Antibody Fv variants against a YCII-related domain-containing protein

A lone arginine projects from a helix in the binding site of this YCII-related domain-containing protein. Around it lie a glutamate and a largely nonpolar surface of valine, leucine, alanine and glycine. All structures and binding outcomes described here are computer predictions, and none has been measured.

Target sequence: MFIVTVTYTAPLEDVEPLRPAHGDWLKQQIARRTLLVAGRQKALTGGVYLAPQMPVEDLGRLLATDPYVVGGVADHTVTEFTPHLVVPGLEALTVYE

Starting Fv: VH: EVQLVQSGAEVKKPGASVKVSCKASGYTFTDHNIHWVRQAPGQGLEWIGGIIFSLDKAVYRRKFQGRVTMTADTSTSTVYMELSSLRSEDTAVYYCARQIDYFGFDVWGQGTLVTVSS VL: DVQVTQSPSSLSASVGDRVTITCRSSQSTLDKIRQLFFSWYLHKPGKAPQLLIYEAKNRASGVPDRFSGSGSGTDFTLTISSLQPEDFATYYCMQSNYSRGTFGQGTKVEIK

This is the structural model for those sequences.
Amino acid sequence: MFIVTVTYTAPLEDVEPLRPAHGDWLKQQIARRTLLVAGRQKALTGGVYLAPQMPVEDLGRLLATDPYVVGGVADHTVTEFTPHLVVPGLEALTVYE
Amino acid sequence: EVQLVQSGAEVKKPGASVKVSCKASGYTFTDHNIHWVRQAPGQGLEWIGGIIFSLDKAVYRRKFQGRVTMTADTSTSTVYMELSSLRSEDTAVYYCARQIDYFGFDVWGQGTLVTVSS
Amino acid sequence: DVQVTQSPSSLSASVGDRVTITCRSSQSTLDKIRQLFFSWYLHKPGKAPQLLIYEAKNRASGVPDRFSGSGSGTDFTLTISSLQPEDFATYYCMQSNYSRGTFGQGTKVEIK
């Protein structure tokens, strides 16, 4: 699985006009299950996504379509991890090795 | 054939503005973003900015912010770059380039020489 | 903006030589994602730049197979396996995302 950290690289006044397009993009990814969770960072410095296991290149291609990246107001960093422990009901998140 | 055809050379005085055009043909115009890149004499390539059709927005390199405006006319499949408050260091060949997805510029215009001299 | 450092700034070579040019990206992310946004260009005086390599390793249409690209960590390499007379030019790498790009400073390949 992947943790995607989103960091704003522009003032919030430049980010705000892109928020509707970014919101629609997030809704698409949640509906397609290419992202599992998306949320804002507390300090309004960016956001965090949780992505399921996929080829890393496919994640990169997906993230390149994020309106915040396309609009030049945010950067992504990606951490890959193996979910070994999950709560009951989330067993489908475990990764094959 | 995919082509980008630019307007002709320009000579300007310091403090003036220049507007360079780039006409696209051979593909669906709004399917690919268009960027501008320049090369000053004795210098490397420098990205200036680009038009993002999906967002109806232009994005500029920070050093050009406030001096550059990029616009598009979809009815003529033409992109424009306007650079204001010209200085001698803005003398360069200016290229438009078509962005392929997330990995580069596959088609380039022929270049437009802009000379800024008193 | 992403920082890109290209080396060498120039080199002299003979026809048939193997030539290697390196770029280093300052962008912090997974190597395979970084590779998606890395490209190489050839530029001759009086001509428009030409795309050689995209996604770090894929040759553009019509580019001879003597040109190859690779990436490792933050380091990306263009190799010309056997230099031809038409290959004397200036080469640029570019690190881009979907909306922004940064070129390396260029490498001039000159005849020895």
């Amino acid at each position: 699985m992947f943790i995607v950290t989103v960091t704003y690289t522009a003032p919030l006044e430049d980010v705000e006009p892109l928020r509707p397009a970014h919101g629609d993009w997030l809704k698409q990814q949640i509906a397609r299950r290419t992202l599992l969770v998306a949320g804002r960072q507390k300090a309004l410095t960016g956001g965090v996504y949780l992505a399921p296991q996929m080829p890393v290149e496919d994640l990169g291609r997906l993230l390149a379509t994020d309106p915040y990246v396309v609009g030049g107001v945010a950067d992504h960093t990606v951490t890959e991890f193996t979910p070994h422990l999950v709560v009951p009901g989330l067993e489908a998140l475990t990764v094959y090795e | 054939e995919v082509q980008l055809v630019q307007s002709g050379a320009e000579v300007k005085k310091p403090g003036a503005s220049v507007k360079v055009s780039c006409k696209a043909s051979g593909y669906t115009f709004t399917d690919h973003n268009i960027h501008w890149v320049r090369q000053a004499p004795g210098q490397g390539l420098e990205w200036i900015g680009g038009i993002i059709f999906s967002l109806d927005k232009a994005v500029y390199r920070r050093k050009f912010q406030g001096r550059v405006t990029m616009t598009a006319d979809t009815s003529t499949s033409t992109v424009y770059m306007e650079l204001s408050s010209l200085r001698s260091e803005d003398t360069a060949v200016y290229y438009c380039a078509r962005q392929i997805d997330y990995f580069g510029f596959d088609v380039w215009g022929q270049g437009t020489l802009v000379t800024v001299s008193s | 903006d992403v920082q890109v450092t290209q080396s060498p700034s120039s080199l002299s070579a003979s026809v048939g030589d193997r030539v290697t040019i390196t770029c280093r990206s300052s962008q912090s992310t997974l190597d395979k994602i970084r590779q998606l946004f890395f490209s190489w260009y050839l530029h001759k005086p009086g001509k428009a730049p030409q795309l050689l390599i995209y996604e770090a390793k894929n040759r553009a249409s019509g580019v001879p197979d003597r040109f190859s690209g690779s990436g490792s960590g933050t380091d990306f390499t263009l190799t010309i396996s056997s230099l031809q007379p038409e290959d004397f030019a200036t080469y640029y790498c570019m690190q881009s995302n979907y909306s922004r790009g940064t070129f390396g400073q260029g490498t001039k390949v000159e005849i020895k």

Binder residues are labelled VH or VL, and unlabelled residues belong to the target. Numbering is sequential along each chain and follows no antibody scheme. At the start, VL E55 pairs with the arginine, R61, while CDR-L1 covers V56, G60 and V78, and CDR-H2 covers L18, P67 and V70. Each design is made from, and compared with, the incumbent, the best design so far.

The first design carries VH Y102P in CDR-H3, where the tyrosine rests against R61 and A64. It ranks better and becomes the incumbent. Proline only grazes those residues, VL Y98 moves from V70 to V69, and polar links to T9 and E57 disappear. These contacts do not explain the gain.

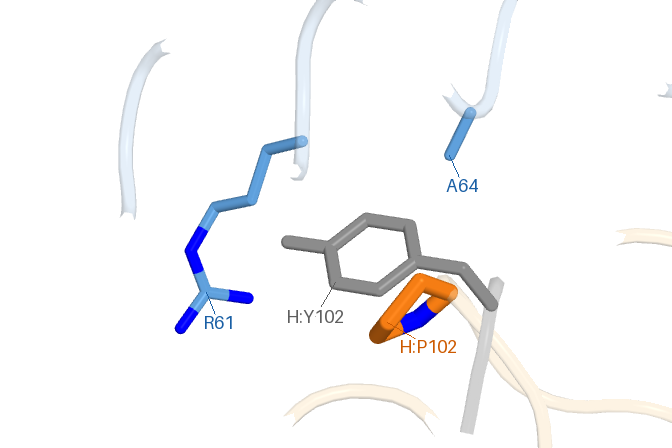
VH Y102P beside R61 and A64, with the old side chain gray, the new one orange and target residues blue. The close-ups each come from a single predicted structure, whose polar contacts are dashed; the text goes by what most predictions agree on, which may be fewer bonds.

VL K32E reverses the charge of a CDR-L1 lysine that lies against V56. The predicted effect is strongly negative, and no reliable pose emerges. Repulsion between the new glutamate and nearby E57 is a plausible cause.

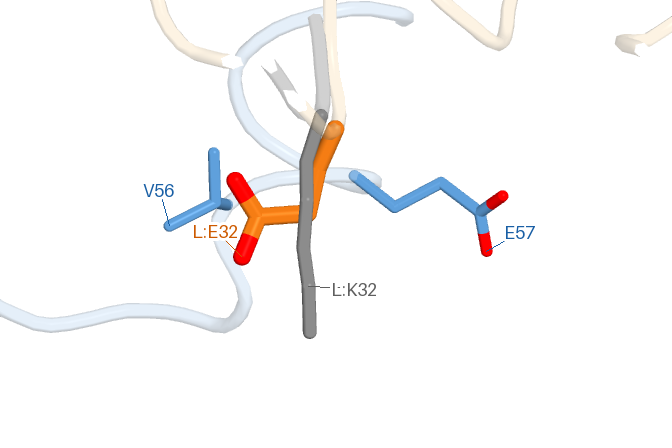
VL K32E with V56 and E57.

VL N58K replaces a CDR-L2 asparagine that has no stable contact with the target. The mutation is predicted to be helpful and is kept. The lysine sits near R61, where like charges should repel, so the local chemistry leaves the benefit unexplained.

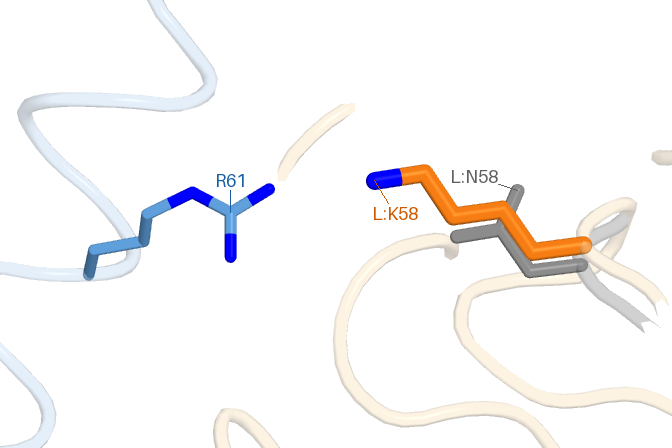
VL N58K with R61.

The next design combines VH K57H with VL L30S, L36F and S96G. In the incumbent, VH K57 touches L18 and G71, VL L30 meets F2, V56 and V78, VL L36 spans E57, G60 and R61, and VL S96 has no regular partner. The combination ranks far worse. The histidine meets V70, the phenylalanine shifts to V56 and E57, and neither the new serine nor the glycine holds a contact. Loss of leucine packing may contribute, but no mutation is isolated.

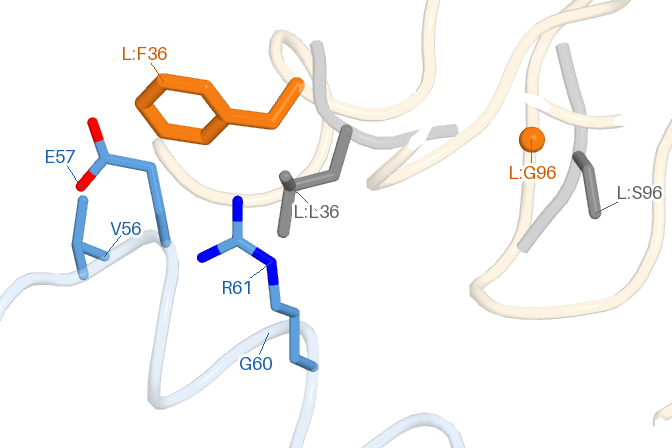
VL L36F and VL S96G with V56, E57, G60 and R61.

VL L30S and L36F recur, now with VH D56G and VL N97Y. Of the added positions, VH D56 makes no lasting contact and VL N97 hydrogen-bonds to D75. This set is predicted to be very harmful. The pose shifts, with the tyrosine reaching V69 and H76, the serine V78, and the phenylalanine V56 and E57, while CDR-H2 loses contacts with L18 and G71. The new interactions, including a salt bridge from VH R62 to D14, apparently fail to compensate.

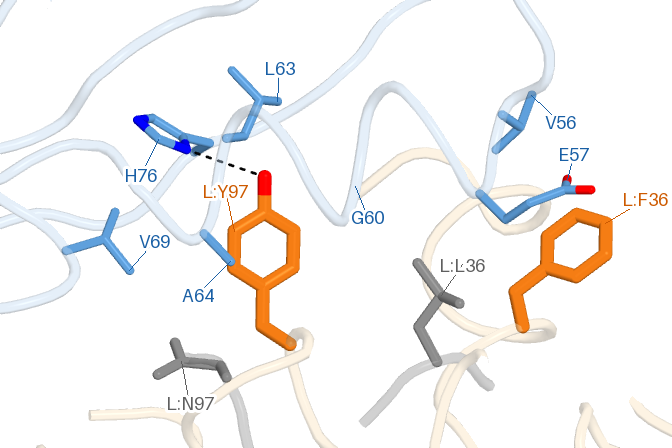
VL N97Y and VL L36F with V56, E57, V69 and H76.

VL I33Y puts an aromatic ring in place of a CDR-L1 isoleucine seated on V56 and G60. The design ranks far worse and cannot be placed with confidence. Glycine lets a partner approach the helix closely, and tyrosine may be too bulky to preserve that fit.

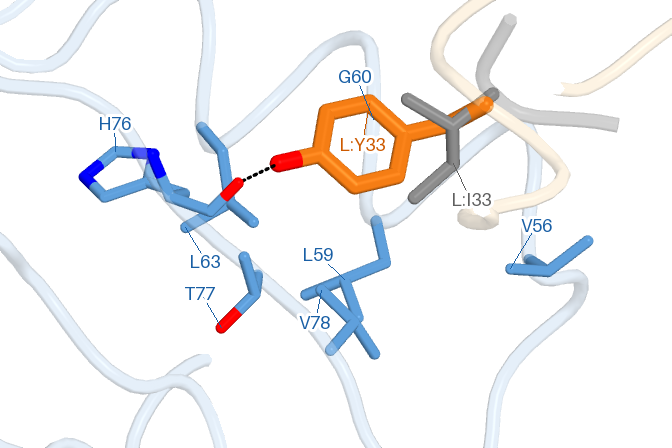
VL I33Y with V56, G60, V78 and their neighbours.

VH P102E changes the recently adopted proline, which only brushes R61. The predicted effect is negative, so proline stays. The glutamate does form a salt bridge with R61, but the pairing may not repay the cost of removing water from the charges or of loosening the loop.

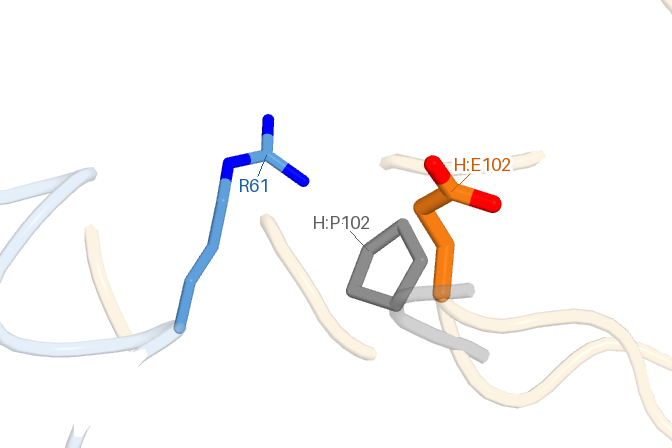
VH P102E with R61.

VL T29M lengthens a CDR-L1 residue in marginal contact with V78. The design ranks better and takes over as incumbent. Methionine has no consistent target contact, so the interface offers no clear reason.

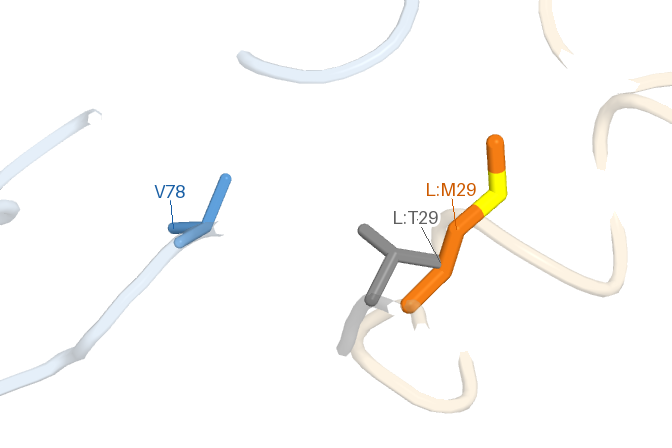
VL T29M with V78.

VL L36H alters the leucine lying across E57, G60 and R61. It is predicted to be very harmful, leaving no dependable pose. Leucine probably suits the glycine and the nonpolar stems of the charged residues better than a rigid, polar ring does.

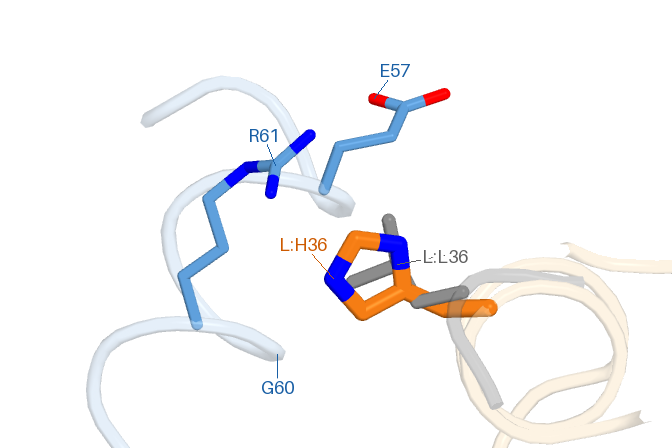
VL L36H with E57, G60 and R61.

VH K57I replaces the CDR-H2 lysine that contacts L18 and G71 and hydrogen-bonds to the G71 backbone. The design ranks worse. Isoleucine still touches both residues, but its side chain cannot donate a hydrogen bond, and VH V59 loses contact with G72. Either loss could account for the decline.

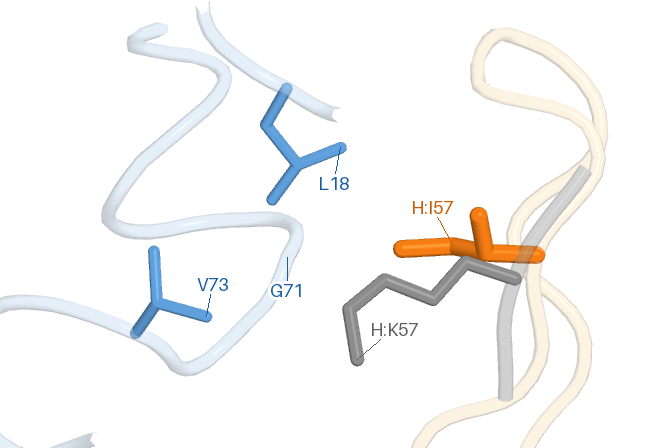
VH K57I with L18, G71 and V73.

VH L55W enlarges the CDR-H2 leucine nestled among L18, P67 and V70. The predicted effect is strongly negative, and the binding mode becomes uncertain. Tryptophan is also hydrophobic, which suggests that size or shape is the limit on this patch.

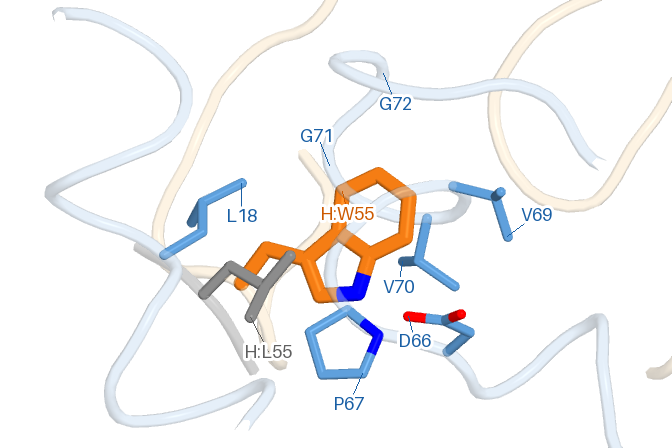
VH L55W laid onto the earlier design's pose, with L18, P67, V70 and their neighbours.

Another design joins VH K57Y, V59W and P102D with VL E55Q. Beforehand, VH K57 and VH V59 together cover L18, G71 and G72, VH P102 skims R61 and A64, and VL E55 forms a salt bridge with R61. It ranks far worse and yields no trustworthy pose. Crowding near G71 and loss of the salt bridge are both possible causes, and they cannot be separated here.

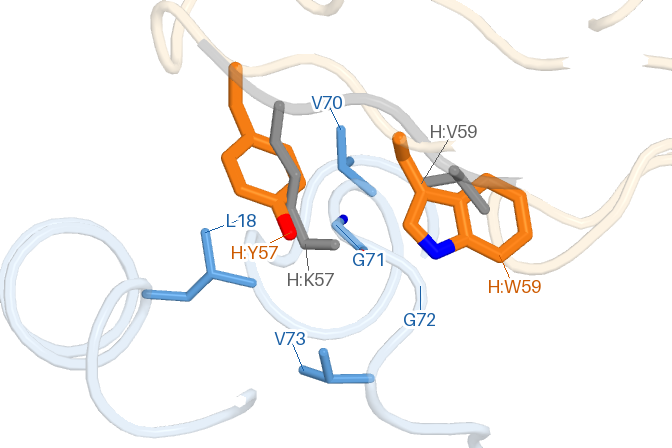
VH K57Y and VH V59W with L18 and V70 through V73.

VL L30G removes the CDR-L1 side chain that rests on V56 and V78. The mutation is predicted to be very harmful. Glycine scarcely reaches V78, and CDR-H2 loses its hydrogen bond to G71 and its contact with G72. The leucine probably anchors the loop between helix and strand, and may steady the wider interface.

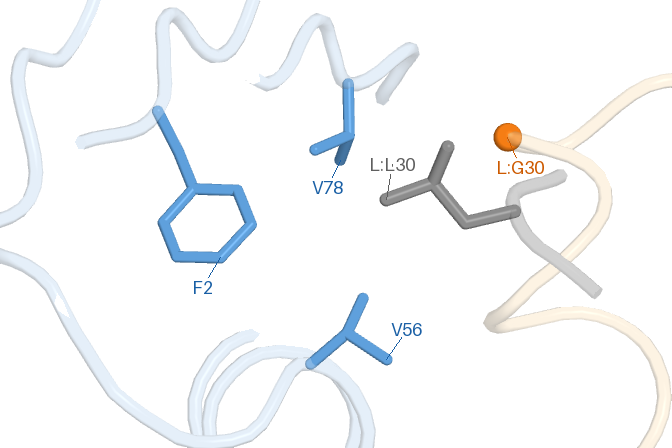
VL L30G with F2, V56 and V78.

VL K32E, L36Y, N97Y and G101T are tested together. The original lysine touches V56, the leucine covers E57, G60 and R61, the asparagine grazes D75, and the glycine has no stable partner. The predicted effect is strongly negative, with no reliable placement. VL K32E did much the same alone and may suffice to explain this, leaving the other mutations unresolved.

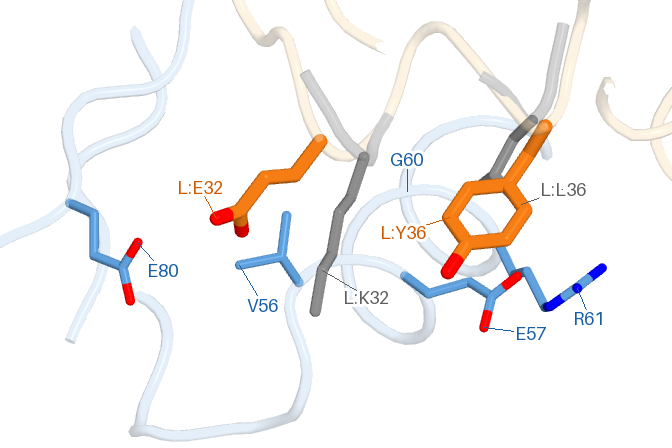
VL L36Y and VL K32E laid onto the earlier design's pose, with V56, E57, G60, R61 and E80.

VH G104A is next combined with VL S28D, M29T and F37L. Of the replaced residues, only VL F37 holds a contact, with A64. The design ranks better, and all four mutations enter the incumbent. The aspartate lightly touches H76 and T77, the restored threonine brushes V78, and the alanine and leucine make no steady contact. VL Y98 gains a hydrogen bond to the G60 backbone, which may help, though no single mutation can be credited.

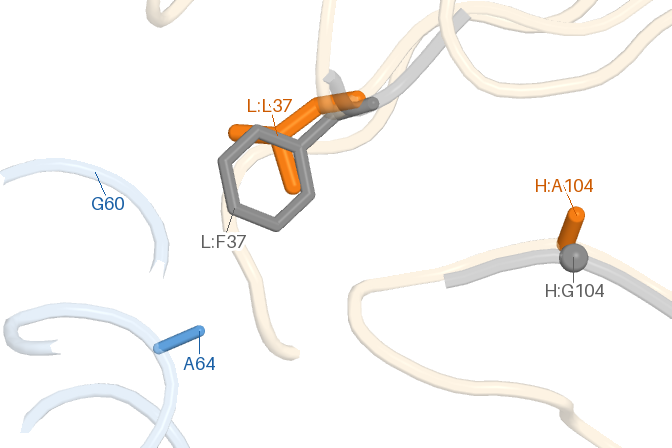
VL F37L and VH G104A with G60 and A64.

VL I33W returns to the isoleucine on V56 and G60. It is predicted to be very harmful, and no convincing pose is found. As with tyrosine, a large ring probably fits poorly so close to the helix.

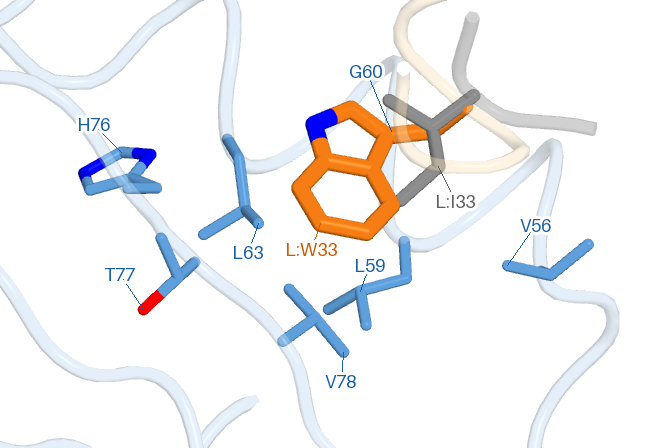
VL I33W with V56, G60, V78 and their neighbours.

VL I33Y is then tried in the current incumbent, where the isoleucine still meets V56 and G60. The design ranks far worse. This time a pose forms, with tyrosine on V56, G60 and V78 and VL Q35 hydrogen-bonded to E57. However, VL L30 loses F2 and V56, and VH K57 loses its bond to G71. The ring seems to fit only at the expense of other contacts.

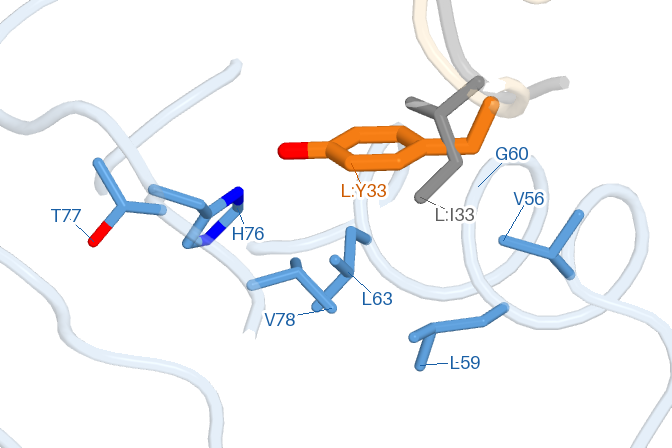
VL I33Y with V56, G60, L63, V78 and their neighbours.

VL L30E places a charge where leucine contacts F2, V56 and V78. The predicted effect is strongly negative. Glutamate still reaches both valines, but holding a carboxylate against them is probably costly. Together with the glycine variant, this suggests that the position needs both bulk and nonpolar character.

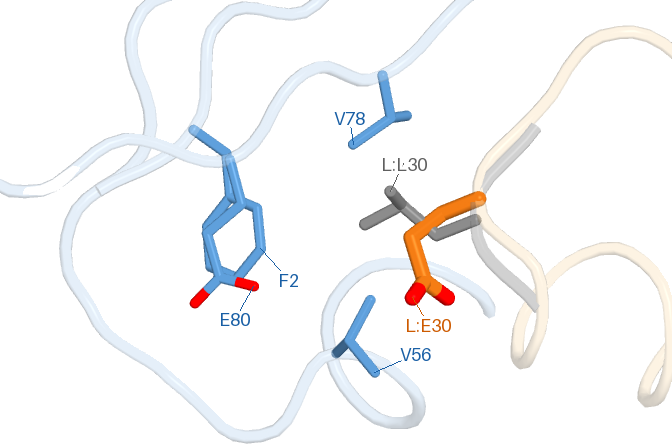
VL L30E with F2, V56, V78 and E80.

The best design overall carries VH Y102P and G104A with VL S28D, F37L and N58K, while VL position 29 is back to its original threonine. It ranks far better than the start, and its interface is predicted with confidence.

Final Fv: VH: EVQLVQSGAEVKKPGASVKVSCKASGYTFTDHNIHWVRQAPGQGLEWIGGIIFSLDKAVYRRKFQGRVTMTADTSTSTVYMELSSLRSEDTAVYYCARQIDPFAFDVWGQGTLVTVSS VL: DVQVTQSPSSLSASVGDRVTITCRSSQDTLDKIRQLLFSWYLHKPGKAPQLLIYEAKKRASGVPDRFSGSGSGTDFTLTISSLQPEDFATYYCMQSNYSRGTFGQGTKVEIK

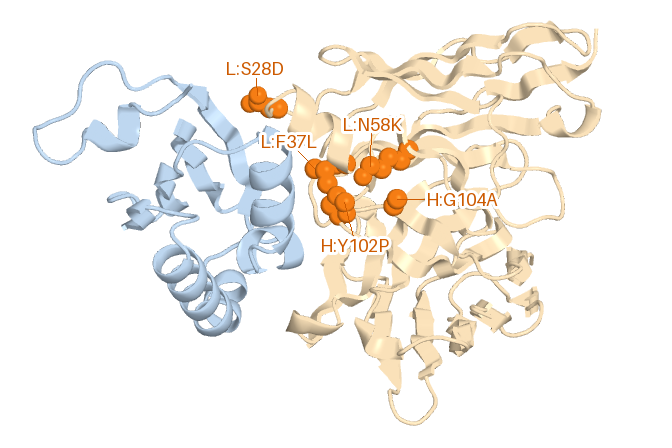
The final complex, with the target pale blue, the binder pale orange and side chains that differ from the start as orange spheres.

The predictions favor a binder that covers two largely nonpolar patches with medium-sized aliphatic side chains. On one, VL L30 meets F2, V56 and V78, while VL I33 and VL L36 lie over G60. On the other, VH L55 meets L18, P67 and V70. Lysine is preferred to the tested alternatives at VL 32, near E57, and at VH 57, where it bonds to the G71 backbone. The best design also retains the salt bridge from VL E55 to R61 and has hydrogen bonds from VL Y98, S99 and R100 to the target backbone, although none of these is tested alone. Proline is favored over tyrosine or glutamate at VH 102, and lysine over asparagine at VL 58.

The predictions disfavor rings at VL 33, VL 36 and VH 55, a missing or acidic side chain at VL 30, and an acid at VL 32. An added salt bridge or extra contact does not by itself improve predicted binding, and every gain here comes from changes that leave the central leucines and isoleucine in place.